Side-chain substitutions in a minibinder against ribosomal protein bS6

The site on the small ribosomal subunit protein bS6 from Clostridia posed a problem of mixed chemistry. Its strands and adjoining loops displayed aliphatic and aromatic side chains among charged ones, so a binder had to cover greasy surface without leaving polar groups stranded from water.

The target sequence was: MEKVINSYETLFIADVTGGEEATKATVAKFTDIIAKNAEIVEIADWGKRRLAYPINDMPEGYYTVVTFKSEPAFPAELERLYNIDESVMRSMVIKLEYEAVAKAEAAPAEEAPVEETAAEAAPAAEETVEAPATEATAE

The starting binder, a helical protein of 93 residues, was: SKRRRRLQRKIRIFEQFVQMLIFLIQQHRGGGDYEKRKKIRKKQMRKFLKEVGVDDEKLLDKLFNMAVDFVDKYGTDVDEMFKLFKKMKKLLQ

Here is the predicted structure of the unmutated complex.
């Protein structure tokens, strides 16, 4: 009875100060972890973005969003792995209350000025949603 | 004061969370389950507000609507996001 597969979404912001290759290594590290433990539905690579407020005094970060399906135990492990890696500035793992599907036609092709879909809200006690674990505050 | 410095740090952390939330809203705009995802984004904002000491549903509604309206008007434009955060900071003080 333990073959429950849920859908999840994760966003993580990788440190860019080590340069492009180090940043790509961080992104690859976590996308590989997810691929080994889950079925990846979609990867959205937003790339290096300026931050409106710096994180850890860093004005930029590399944004990656991964939608995946996995057993319920994996999201907690993913959060743990994010928290111990100093190259991850911020992260979130969110449970979707419906089966994830790849964004097909709704790409930002600008044919209509519509963007991405929203996930179903789940009032169930889901501990897989987590704010970033870093203590990055401006001091 | 020590109390004011702690509040400013909490507001900064919340703004960083809202920055992430704006990208998530933008990523899934226009899809068939957009309204379902918006409910999840609001739940996420509620959880984070509680972590920074705010448990006010009216304020949550206002802040969340500001974020959704921001995405509708500006997408993920960072210079505009700074202006949004100044407005949110006033509401959190």
């Amino acid at each position: 009875m333990e073959k429950v597969i849920n859908s999840y979404e994760t966003l993580f912001i990788a440190d860019v100060t080590g340069g492009e290759e180090a940043t790509k290594a961080t992104v690859a590290k976590f996308t590989d972890i997810i691929a080994k433990n889950a079925e990846i539905v979609e990867i959205a690579d937003w790339g290096k973005r300026r931050l409106a407020y710096p994180i850890n005094d860093m004005p930029e970060g590399y944004y990656t969003v991964v939608t995946f399906k996995s057993e319920p135990a994996f999201p907690a492990e993913l959060e743990r792995l994010y928290n111990i890696d100093e190259s991850v500035m911020r992260s979130m793992v969110i449970k979707l209350e419906y089966e994830a599907v790849a964004k097909a036609e709704a790409a930002p092709a600008e044919e209509a000025p519509v963007e991405e879909t929203a996930a179903e809200a789940a009032p169930a006690a889901e501990e897989t949603v987590e704010a970033p674990a870093t203590e990055a505050t401006a001091e | 004061s020590k109390r004011r410095r702690r509040l400013q740090r909490k507001i900064r952390i919340f703004e960083q969370f809202v920055q992430m939330l704006i990208f998530l809203i933008q990523q899934h705009r226009g899809g068939g389950d957009y309204e379902k995802r918006k409910k999840i984004r609001k739940k996420q904002m509620r959880k984070f507000l509680k972590e920074v000491g705010v448990d006010d549903e009216k304020l949550l509604d206002k802040l969340f609507n500001m974020a959704v309206d921001f995405v509708d008007k500006y997408g993920t434009d960072v210079d505009e996001m700074f202006k949004l955060f100044k407005k949110m900071k006033k509401l959190l003080q």

All structures and effects described here came from computational prediction, not measurement.

The first round put leucine in place of Arg12 in the binder's first helix, and the variant was predicted to bind about as strongly as the start. Either side chain lay against target Tyr53, though the pose shifted and binder Gln16 lost target Pro54 and Ile55. Arginine stayed.

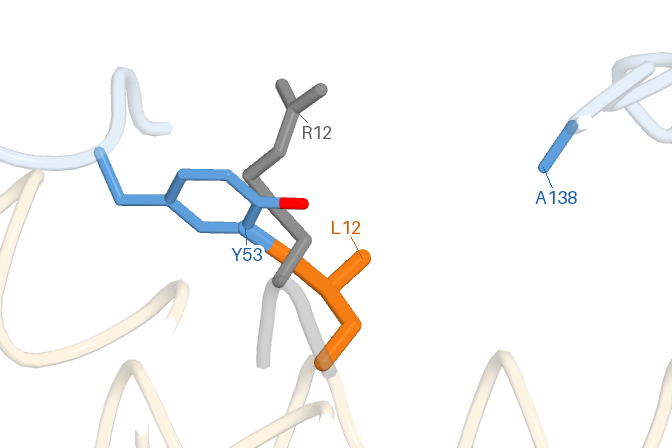
Leucine (orange) in place of Arg12 (gray), with target residues including Tyr53 in blue. Each close-up shows one of several predicted models, with close polar atoms joined by dashes; the text follows the consensus of the predictions, so the two can differ.

Introducing tyrosine in place of Arg41, in the second helix, greatly raised predicted affinity and gave a new running best. A salt bridge to target Glu9 became a hydrogen bond, and the ring rested on target Ile94. Tyrosine plausibly suited this boundary between polar and greasy surface, although the binder also moved and made new contacts with target Tyr63, Met92 and Tyr98.

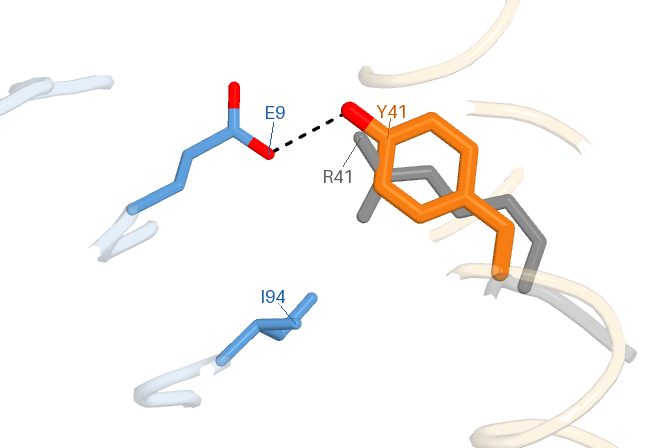
Tyrosine in place of Arg41, with target Glu9 and Ile94.

With valine in place of Phe23 in the first helix and lysine in place of Phe82 in the fourth, modelled recognition was better, and both were carried forward. Valine kept target Trp46 and Tyr63 and exchanged Arg49 for Leu11. Lysine kept target Ala52, lost Tyr53 and sat near the similarly charged Arg50. That looked unhelpful, but the two effects could not be separated.

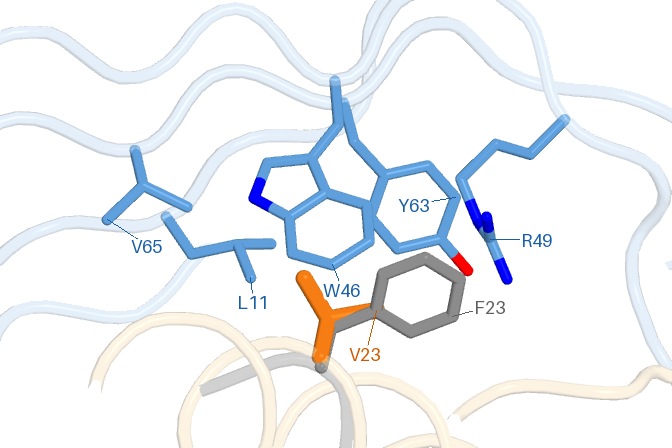
Valine in place of Phe23, with target Leu11, Trp46, Arg49 and Tyr63.

Methionine in place of both Gln19 and Val23, in the first helix, was predicted to be detrimental to binding, and neither was kept. Met19 still touched target Leu51 but lost the hydrogen bond to the Ala52 backbone, while Met23 traded target Leu11 for Arg49. The missing bond was a plausible cost, though the paired change and a shifted pose left that uncertain.

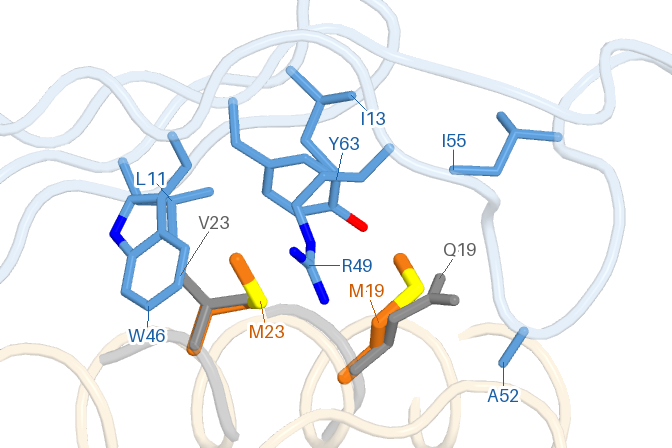
Methionines in place of Gln19 and Val23, with target Leu11, Trp46, Arg49, Ala52 and Tyr63.

A variant with serine in place of Asp33, in the loop after the first helix, was expected to bind less strongly than the running best. Aspartate had lain against target Tyr98 and hydrogen-bonded to it, whereas serine only grazed it, probably for lack of reach. Aspartate was retained.

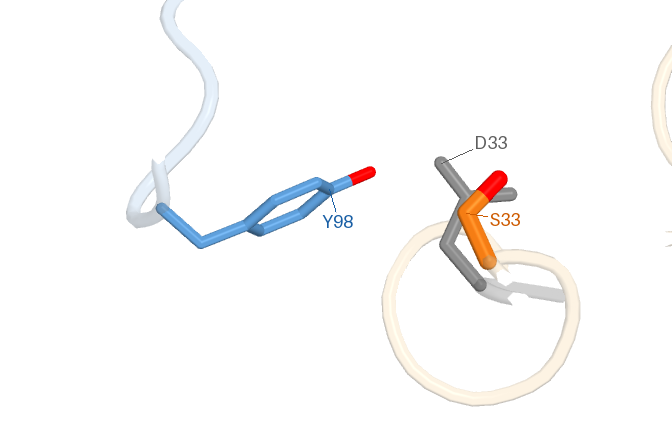
Serine in place of Asp33, with target Tyr98.

Putting leucine in place of Gln27, late in the first helix, lowered computed affinity. Leucine nestled against target Ala44, Trp46 and Val65 but could not reproduce glutamine's hydrogen bond to Trp46. Extra nonpolar contact apparently did not repay that loss, and glutamine stayed.

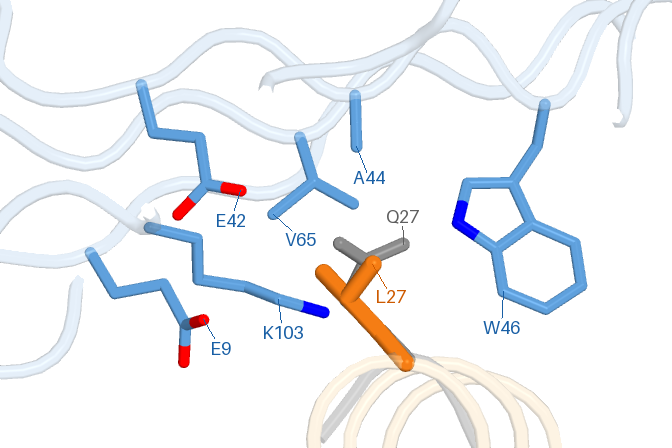
Leucine in place of Gln27, with target Ala44, Trp46 and Val65.

With isoleucine in place of the binder's Val23, predicted recognition was essentially intact. The longer side chain kept target Leu11, Trp46 and Tyr63 and reached Arg49 as the pose adjusted. There seemed to be room for another carbon but no reward, so valine remained.

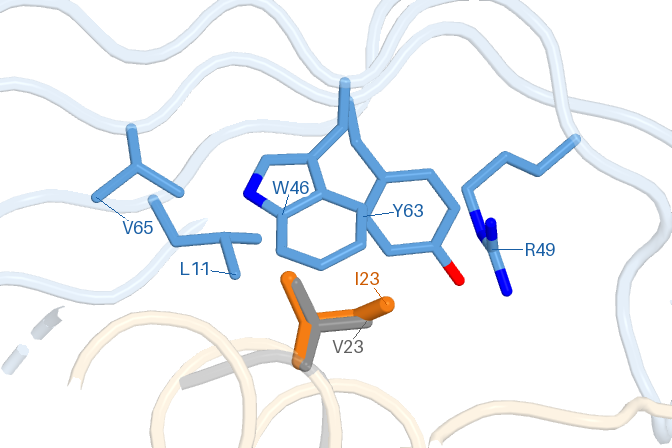
Isoleucine in place of Val23 near target Leu11, Trp46, Arg49 and Tyr63, with the old binder laid onto the new pose.

Lysine in place of the binder's Tyr41 was predicted to harm binding and was dropped. It restored a salt bridge to target Glu9 and still touched Ile94, so merely contacting both was not enough. Since arginine had also fared worse than tyrosine, the likely preference was for a rigid ring with a neutral hydroxyl over a flexible cation, which is costlier to strip of water.

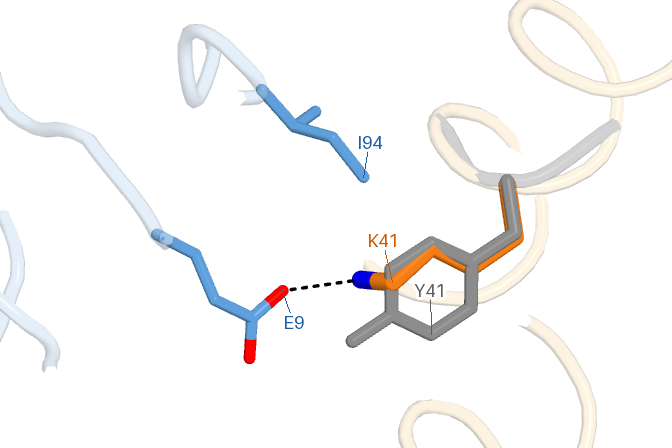
Lysine in place of Tyr41, with target Glu9 and Ile94.

The next round placed leucine at Arg29 and glutamate at Asp77, both in binder loops, and modelled binding was about as strong as for the running best. Neither original residue had a lasting contact with the target. Nor did leucine, and glutamate only brushed target Arg50. Neither substitution was adopted.

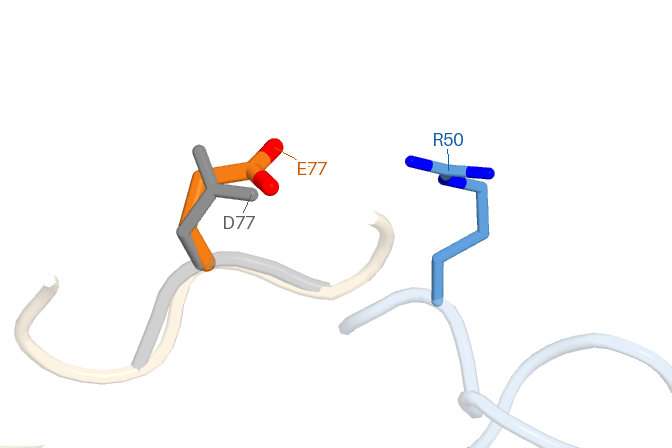
Glutamate in place of Asp77, with target Arg50.

Introducing isoleucine in place of Val23 together with phenylalanine in place of Lys36, in the second helix, left predicted affinity about level. In a shifted pose, isoleucine gained target Arg49 and lost Leu11, while phenylalanine leaned on target Tyr98 as lysine had. Pairing the rings brought no evident advantage, and the running best stood.

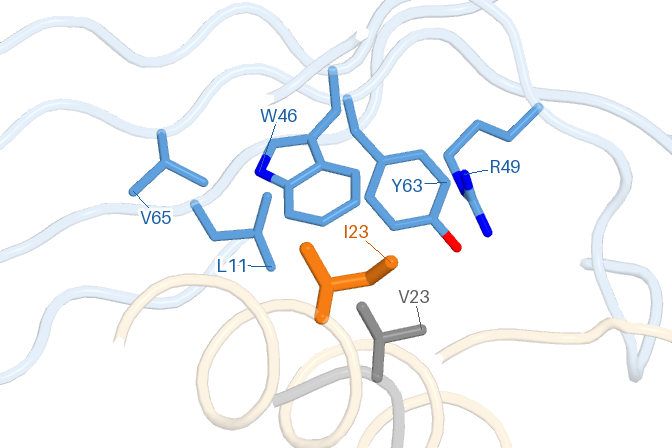
Isoleucine in place of Val23, with target Leu11, Trp46, Arg49 and Tyr63.

With leucine in place of Glu15, in the first helix, computed recognition was better, and this became the running best. Both side chains lay against target Tyr53, but a hydrocarbon presumably suited the ring better than a carboxylate. The binder also resettled, bringing its Gln16 and Gln19 against Tyr53 and restoring the hydrogen bond from Gln16 to the target's Pro54 backbone, while binder Val23 slipped off target Leu11.

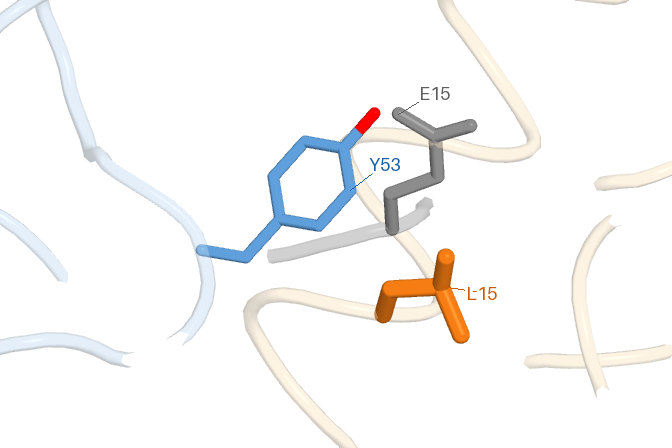
Leucine in place of Glu15, with target Tyr53.

Valine in place of Ile40, in the second helix, was predicted to be neutral for binding and was not kept. The shorter side chain held target Leu96 but no longer reached Tyr98, suggesting that this particular contact was dispensable.

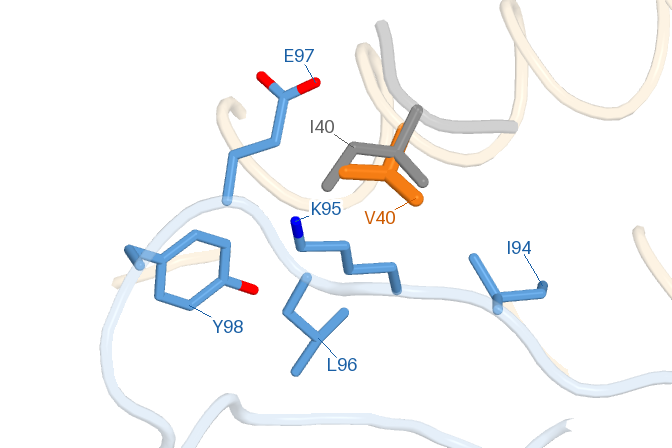
Valine in place of Ile40, with target Leu96 and Tyr98.

A variant with arginine in place of Lys89, in the fourth helix, was expected to bind about as well as the running best. A glancing contact with target Tyr53 became a hydrogen bond, perhaps worth little in competition with water. Lysine stayed.

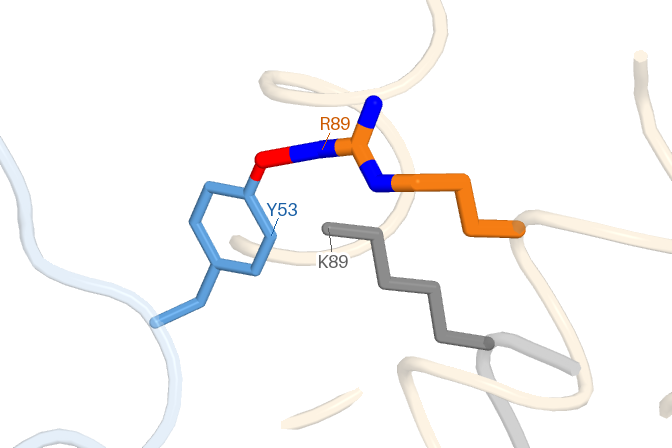
Arginine in place of Lys89, with target Tyr53.

Introducing phenylalanine in place of Gln27 and valine in place of Tyr41 lowered the binder's modelled affinity, and both were discarded. The pose moved, and phenylalanine covered target Ala44, Trp46 and Val65 without the hydrogen bond to Trp46, while valine lost hold of target Glu9 and Ile94. Either loss could have been responsible, given the earlier single substitutions at these positions.

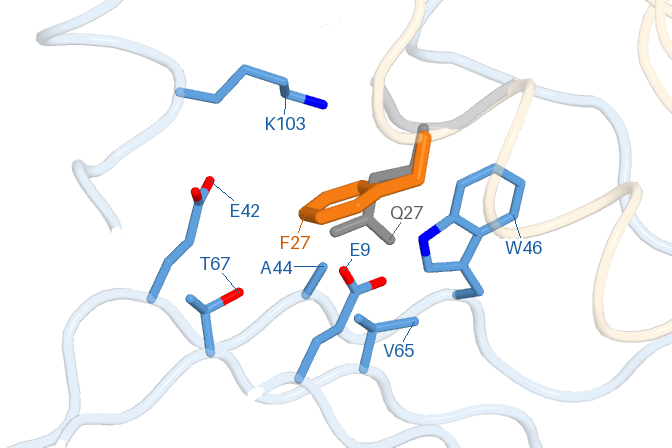
Phenylalanine in place of Gln27 near target Ala44, Trp46 and Val65, with the old binder laid onto the new pose.

With serine in place of Asp79, in the fourth helix, predicted recognition was about unchanged. The salt bridge to target Arg50 disappeared and serine found no replacement, implying that the ion pair contributed little overall. The running best kept aspartate.

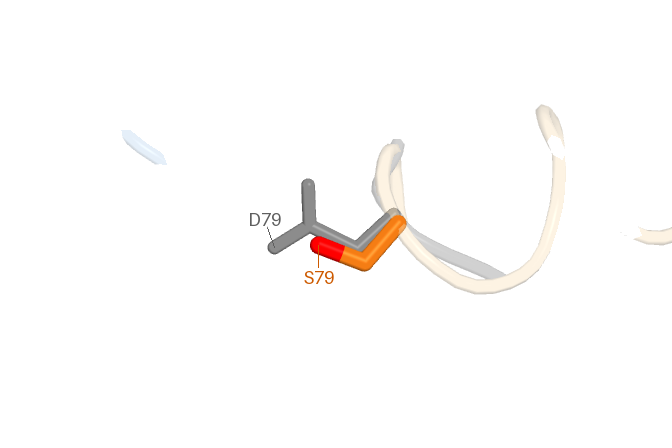
Serine in place of Asp79, with the old binder laid onto the new pose and no target residue near enough to draw.

Isoleucine in place of Gln19, with tyrosine in place of Phe48 in the second helix, was predicted to weaken binding, and neither was retained. Isoleucine touched target Ala52, Tyr53 and Tyr63 but forfeited hydrogen bonds to the backbone of Ala52 and Tyr53. Either ring at binder position 48 rested on target Met92. Suspicion again fell on losing the glutamine amide, although that change was never tested alone.

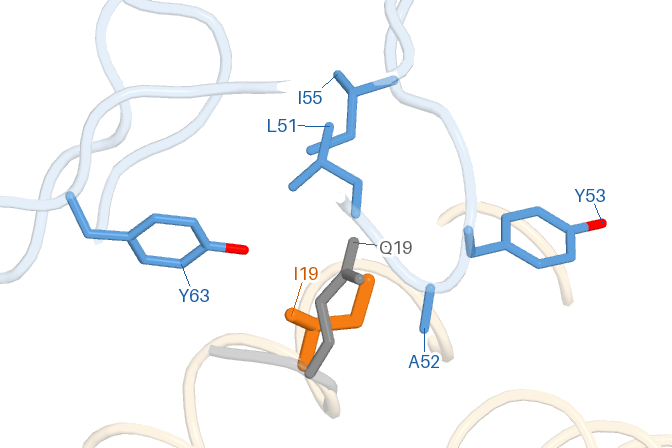
Isoleucine in place of Gln19, with target Leu51, Ala52, Tyr53 and Tyr63.

With asparagine in place of Asp33, the binder was computed to bind about as strongly as the running best, which stayed unchanged. Asparagine lost the hydrogen bond to target Tyr98 but remained against its ring. Set beside the serine result, this suggested that sufficient bulk mattered more than the charge or the bond.

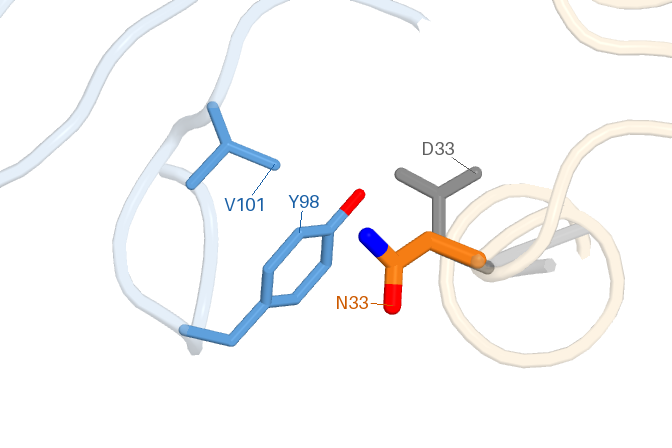
Asparagine in place of Asp33, with target Tyr98 and Val101.

The best design overall carried Leu15, Val23, Tyr41 and Lys82. It had a confidently modelled interface and was predicted to bind far better than the start.

Its sequence was: SKRRRRLQRKIRIFLQFVQMLIVLIQQHRGGGDYEKRKKIYKKQMRKFLKEVGVDDEKLLDKLFNMAVDFVDKYGTDVDEMKKLFKKMKKLLQ

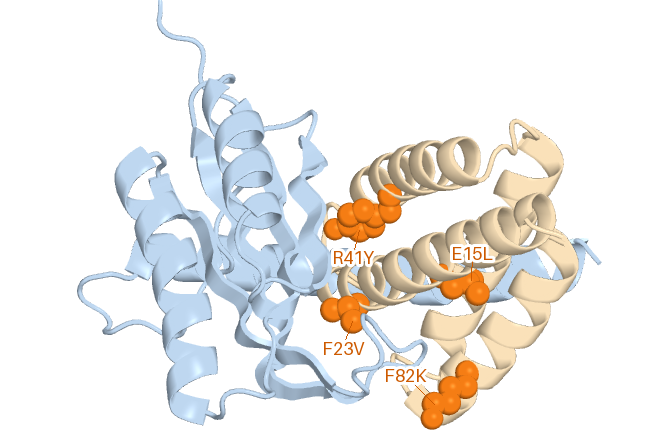
The whole final complex, with the target pale blue, the binder pale orange and the side chains that differ from the start as orange spheres.

Taken together, the predictions favored a first helix combining nonpolar cover with well-placed amides. Binder Met20 and Leu24, never varied, covered the patch formed by target Leu11, Ile13, Val65 and Met92. Around them, the preferred residues were leucine at 15 against target Tyr53, glutamine at 27 bonding to Trp46, probably glutamine at 19 bonding to the Ala52 and Tyr53 backbone, and valine or isoleucine at 23, although valine's gain was inseparable from that of binder Lys82. The clearest preference was for tyrosine at 41, spanning target Glu9 and Ile94, while position 33 appeared to need the bulk of aspartate or asparagine against Tyr98.

The predictions argued against flexible cations at binder position 41, serine at 33, and nonpolar replacements for the glutamines at 19 and 27. They were largely indifferent to the changes tried at 12, 29, 36, 40, 77, 79 and 89, even when a hydrogen bond was gained or a salt bridge lost.